Biochemist: How does a nanobody grip a site where hydrophobic side chains and exposed backbone lie among lysines? That is the problem on this face of ISCU, the iron-sulfur cluster assembly enzyme.

The target sequence: MAAAGAGRLRRAASALLLRSPRLPARELSAPARLYHKKVVDHYENPRNVGSLDKTSKNVGTGLVGAPACGDVMKLQIQVDEKGKIVDARFKTFGCGSAIASSSLATEWVKGKTVEEALTIKNTDIAKELCLPPVKLHCSMLAEDAIKAALADYKLKQEAKKDEPEKQ

The starting nanobody: QVQLVESGGALVQPGGSLRLSCAASGFTIDDAYPRWYRQAPGKEREWVAGMNTLTGEISYEDSVKGRFTISRDDARNTVYLQMNSLKPEDTAVYYCNVFSDGMYWGQGTQVTVSS

Here is the predicted structure of the unmutated complex.
């Protein structure tokens, strides 16, 4: 049995293998030497993995994909009555940079207001993770996921405002 | 159990049309990211079309724009790919892929465009 993190890493690597294009097995098992230490940390110790109840009025869901590389990212936020993001979760199928970008994104949005979270840019994520140019689309996807989650949340608030309080 | 089942692949003449279906069971497609991929003989699998069912956003690979249309029927929990003006280079196994609470693949359906 590999080290304690093998289950998470193997699942992430297995998720990458289930995505197209197919990746050679050795590339799935050797991310540490190819990535900055922050990417490796987020890849090996992803923050906030999981999901929230998408039907809750206080939960915004962002679901995005990168057509060319097959990366997909779901990012969800839970917003309290004061407009503060109190929980954030993600599920990502993609390369190590995509996983790290969504992990970092969930970490950064927690504790922020919706307005503050809108200011997060792909360039900030890419800079923090030191992403190489060929991986910049991963940070763009993470920004898109944040914006999609916030937009979904805002639409739910507009619908709630337009409907009379029932029961 | 989660399952995706593609159907509708056939042999068709150049210029013809086909509609592929991808029926999902074990989860709903109303909050998902269905996609179509294809793999021609001797080539790597390539993305063809995608739909974000949460937002309604749709995208296509450049070579199929204007010829292919991705759509859905929530009542049947099914995603479609309408393929018009088919060309020999569209010959491939077409795969349905759906991202929702997990990543799911169908087994593929063969499309052959030949005289």

Structural biologist: Every structure and binding effect here is computed, not measured. Numbering is sequential along each chain, with no antibody scheme. The nanobody starts with Y33 in CDR1 and F99 in CDR3 sharing the target's L63 and V72, and framework W47 against its P67. The binder's N52 hydrogen-bonds to the backbone of L63, and its D31 pairs with the target's K54.

Biochemist: Does T28S/S100H disrupt association with the target?

Structural biologist: No, it is predicted to promote association, and becomes the current lead. Position 28 in CDR1 makes no steady contact either way. In CDR3, S100 has a backbone hydrogen bond to the target's K74, which H100 only grazes. Elsewhere, the binder's D30 and D31 gain salt bridges to K54 and K74 respectively, and F99 trades the target's M73 for T92. The benefit may be indirect, and neither change can be credited alone.

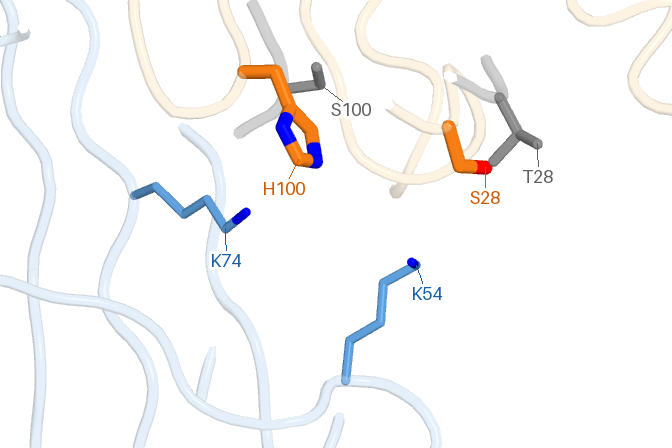
S100H and T28S near the target's K54 and K74, with old side chains gray, new ones orange and target residues blue. These views use one predicted model apiece and draw its polar contacts as dashes; the text follows the consensus of the predictions, so the two can differ.

Biochemist: True or false: adding R35V makes it a weaker binder.

Structural biologist: False, it is predicted to bind far more strongly, and takes over as lead. R35 in CDR1 initially hydrogen-bonds to the backbone of the target's G70, but after the first changes merely brushes that region. V35 packs against the target's P67, as Y33 now does too, at the expense of its V72 contact. A compact hydrophobic group probably suits the proline ring better than a long, charged one.

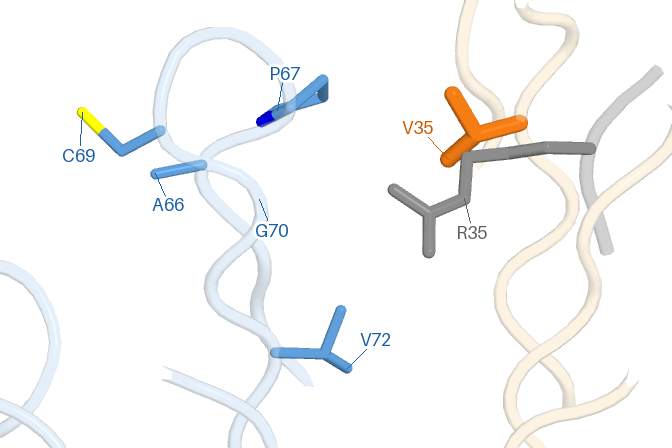
R35V beside the target's A66, P67, C69, G70 and V72.

Biochemist: What does L54D do to affinity?

Structural biologist: It sharply reduces predicted affinity. The binder's L54, in CDR2, rests on the target's T61 and L63, while the aspartate version yields no reliable model of the complex. Shedding water from a carboxylate to meet a leucine would plausibly be costly.

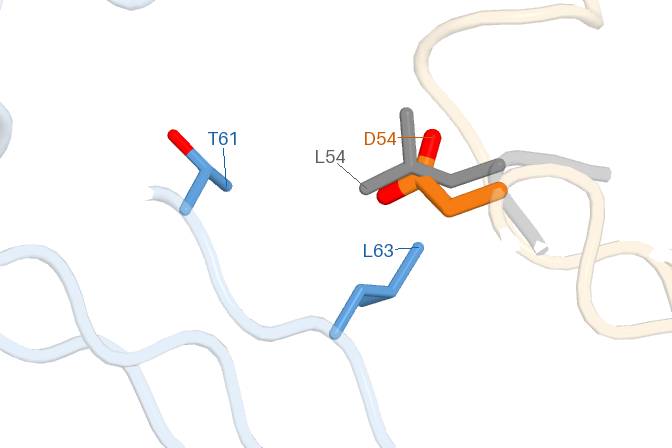
L54D overlaid on the earlier pose, by the target's T61 and L63.

Biochemist: Would V35R/H100D be a gain or a loss?

Structural biologist: A large predicted loss, with no dependable placement of the binder. Restoring arginine removes the valine that sits on the target's P67, while H100 has no steady contact to lose. That points toward position 35, although the new negative charge could contribute.

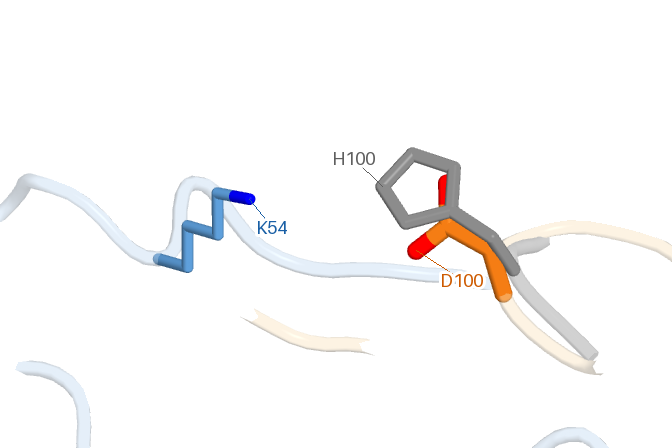
H100D overlaid on the earlier pose, with the target's K54.

Biochemist: Does D31K/L54V bind more tightly or more loosely than the current lead?

Structural biologist: Far more loosely, by prediction, and its orientation is uncertain. Lysine at binder position 31 would replace a salt bridge to the target's K54 with like charges. Valine at binder position 54 may be too short to reach T61 and L63 as leucine does. Either could be responsible.

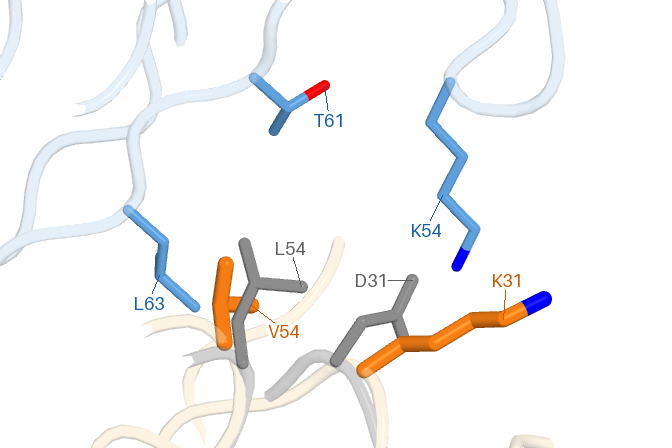
D31K and L54V overlaid on the earlier pose, near the target's K54, T61 and L63.

Biochemist: Does D30E/M103A disrupt association?

Structural biologist: No, predicted association improves, so this candidate is the new lead. The binder's D30 has no steady partner by now, and neither does E30. In CDR3, alanine touches the target's F93 just as methionine does, so a long side chain seems unnecessary there. Y33 also regains the target's V72. The contacts don't reveal which change helps.

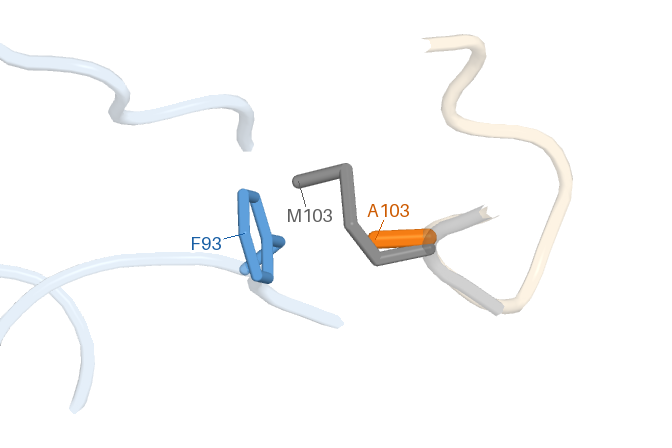
M103A by the target's F93, with the old binder overlaid on the new pose.

Biochemist: True or false: L54Y/F99I weakens binding.

Structural biologist: True, it is predicted to be much weaker, with no trustworthy bound arrangement. In the lead, L54 touches the target's L63, and F99 spans L63, V72, K91, T92 and F93. Isoleucine stays hydrophobic but may not cover what a flat ring does, while tyrosine could crowd position 54. Their effects can't be separated.

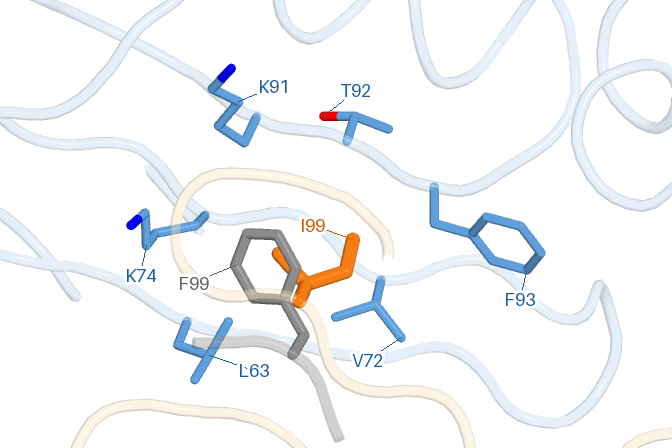
F99I among the target's L63, V72, K74, K91, T92 and F93.

Biochemist: What does D31T/S59Y do to affinity?

Structural biologist: Predicted affinity falls steeply. T31 still touches the target's K54 but cannot form the salt bridge. In CDR2, Y59 packs against the target's P67, which serine only skims. The binder shifts, however: V35 loses P67, while L54 reaches the target's T61 and D101 hydrogen-bonds to its S51. The new contacts apparently fail to repay the losses.

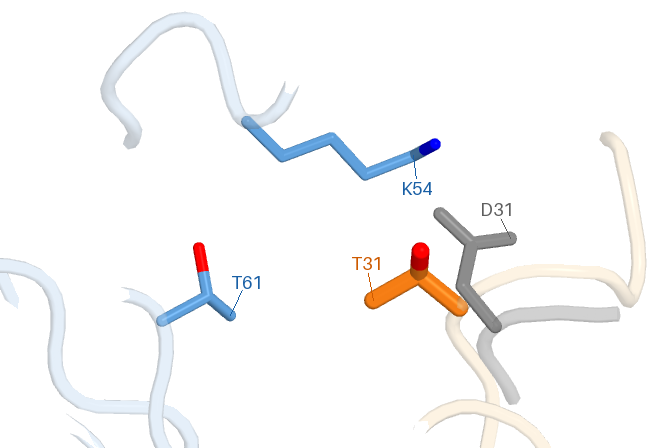
D31T with the target's K54 and T61.

Biochemist: Would D31N alone be a gain or a loss?

Structural biologist: A predicted loss, though a milder one. Asparagine keeps roughly the shape of aspartate and still lies against the target's K54, but the salt bridge goes. The binder moves, bringing D101 to the target's S51 and W105 to its P21. This single change suggests that the charge itself matters, which fits the lysine and threonine candidates too.

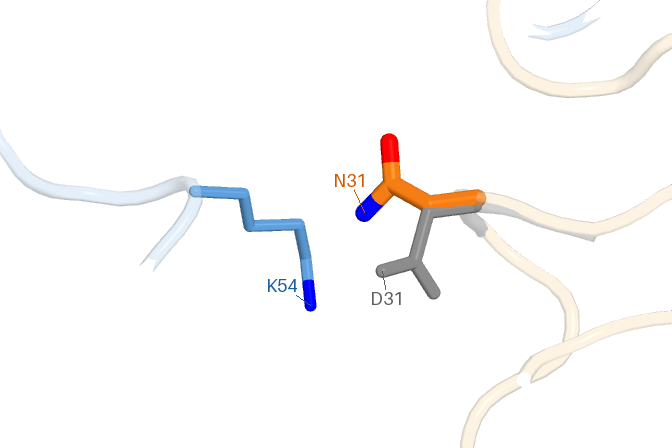
D31N next to the target's K54.

Biochemist: Does F99H/Y104F bind more tightly or more loosely than the current lead?

Structural biologist: Much more loosely, according to the prediction. H99 keeps the target's V72 and F93 but loses L63, K91 and T92. Nearby in CDR3, Y104 has no steady contact, and F104 just brushes the target's R11. The binder also repositions, with L54 meeting T61. I suspect the smaller, more polar ring at 99, though that change isn't isolated.

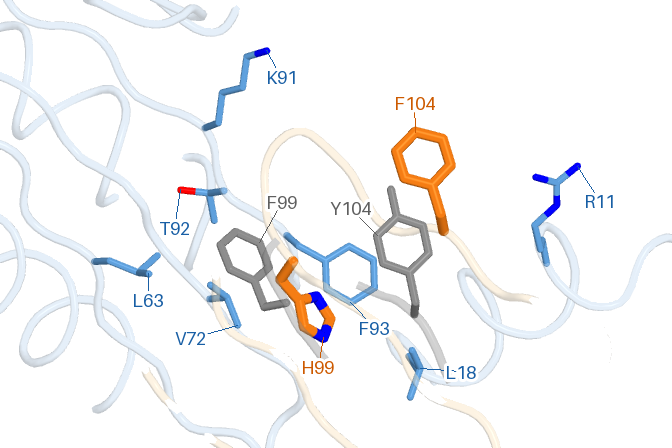
F99H and Y104F with target residues including R11, L63, V72, K91 and F93.

Biochemist: Does Y33H/D101S disrupt association?

Structural biologist: Yes, severely in the prediction, which settles on no convincing complex. The lead's Y33 covers the target's L63, V64, G65, P67 and V72. Its D101, in CDR3, forms a salt bridge with K74 and lies against K91. Histidine offers less hydrophobic surface and serine has no charge, so both interactions may suffer.

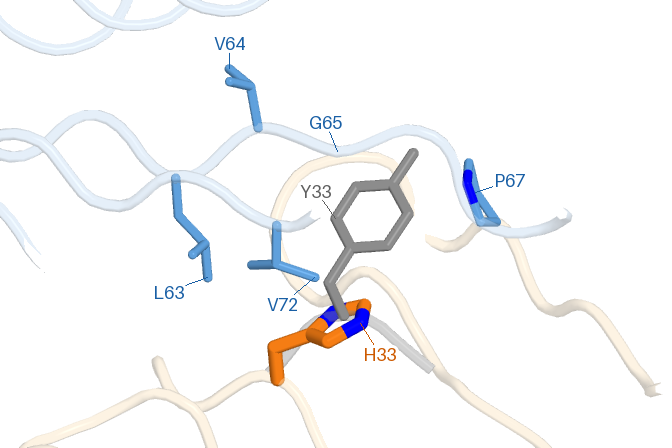
Y33H beside the target's L63, V64, G65, P67 and V72.

Biochemist: True or false: D101R makes it a weaker binder.

Structural biologist: True, predicted binding is far weaker, and the binder cannot be placed reliably. Arginine would remove the salt bridge and set a positive charge beside the target's K74 and K91. Repulsion is a likely factor, and lost attraction would fit the serine candidate as well.

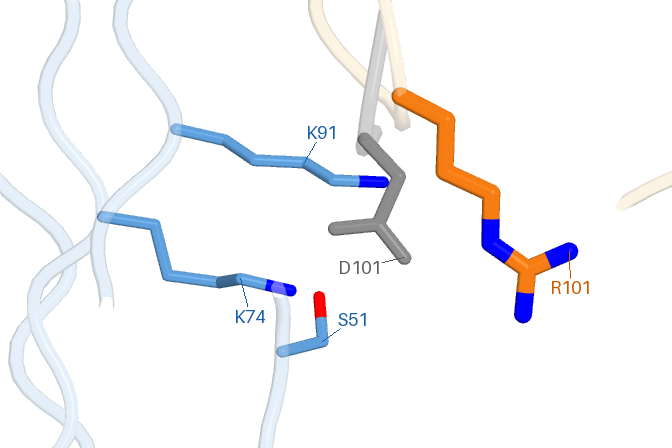
D101R overlaid on the earlier pose, near the target's S51, K74 and K91.

Biochemist: What does Y33N do to affinity?

Structural biologist: It greatly lowers predicted affinity, again leaving no credible binding geometry. A small polar amide probably cannot replace the tyrosine ring across the target's L63, V64, P67 and V72. This change stands alone, so it is firmer evidence than the histidine candidate that position 33 needs a broad packing surface.

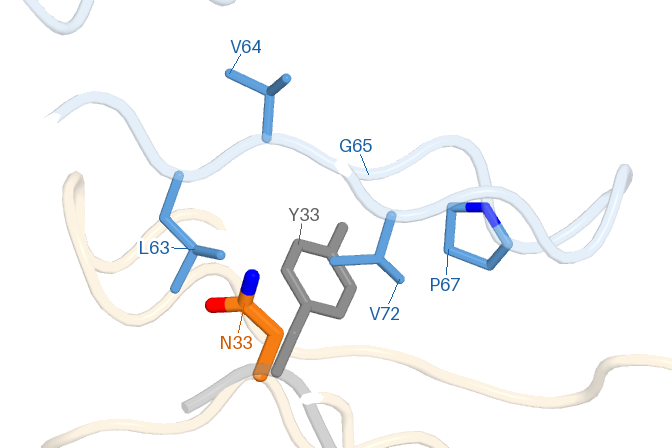
Y33N overlaid on the earlier pose, by the target's L63, V64, G65, P67 and V72.

Biochemist: Would N52Y/S59A be a gain or a loss?

Structural biologist: A heavy predicted loss, with the complex poorly defined. N52, in CDR2, both nestles against the target's L63 and hydrogen-bonds to its backbone, whereas S59 hardly reaches P67. Tyrosine is probably too bulky to reproduce that close fit, but a contribution from alanine can't be excluded.

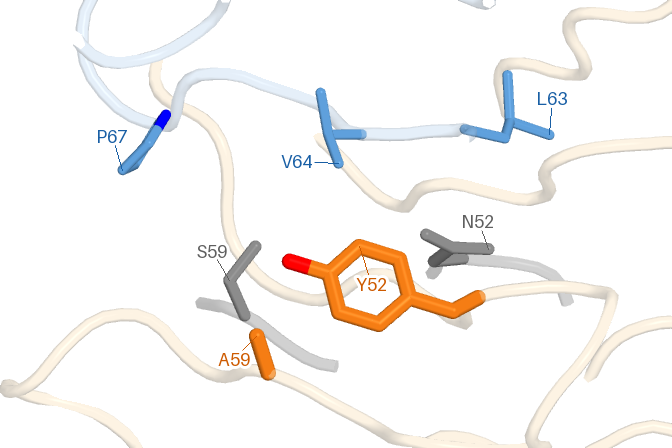
N52Y and S59A near the target's L63, V64 and P67.

Biochemist: Does G50R/L54Y bind more tightly or more loosely than the current lead?

Structural biologist: It is expected to bind far more loosely. In CDR2, G50 scarcely meets the target's P67, while R50 packs on it. Y54 exchanges the target's L63 for T61 and a hydrogen bond to D152. The binder shifts, and both Y33 and V35 lose P67. Arginine may displace them, although tyrosine at 54 also appears in another unfavorable pair.

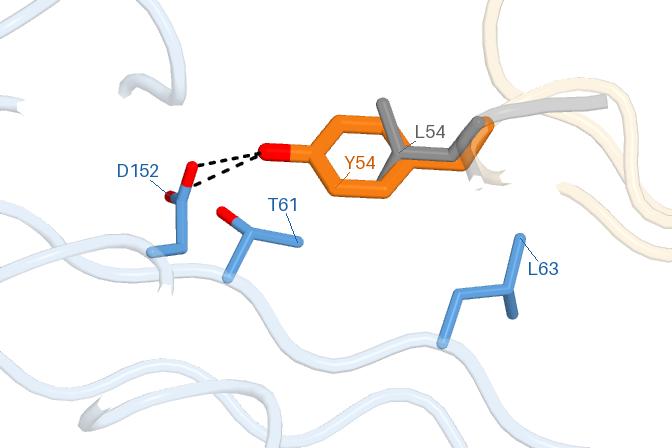
L54Y with the target's T61, L63 and D152.

Biochemist: Which design is best overall?

Structural biologist: The one carrying T28S/D30E/R35V/S100H/M103A. It is predicted to bind far better than the starting nanobody, with a confidently modelled interface.

Its sequence: QVQLVESGGALVQPGGSLRLSCAASGFSIEDAYPVWYRQAPGKEREWVAGMNTLTGEISYEDSVKGRFTISRDDARNTVYLQMNSLKPEDTAVYYCNVFHDGAYWGQGTQVTVSS

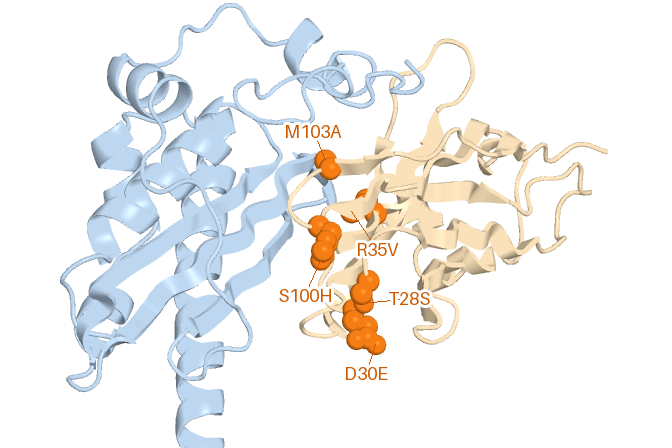
The whole final complex, with the target pale blue, the binder pale orange and side chains that differ from the start as orange spheres.

Biochemist: So what does this target want from a binder?

Structural biologist: The predictions favor a hydrophobic center with acidic partners for the surrounding lysines. The binder's Y33 and F99 supply broad aromatic faces over the target's L63 and V72, with F99 extending to F93. A compact V35 joins Y33 and W47 around the target's P67. The binder's L54 offers nonpolar contact to L63, N52 supplies an amide for that residue's backbone, and alanine suffices at 103. D31 and D101 answer the target's K54 and K74.

The predictions disfavor neutralizing or reversing those acids, putting charge at binder position 54, or shrinking the aromatic side chains. Extra bulk near the target's P67 also looks risky, though that evidence comes from paired changes: a new contact there seems worth little if it displaces the existing packing.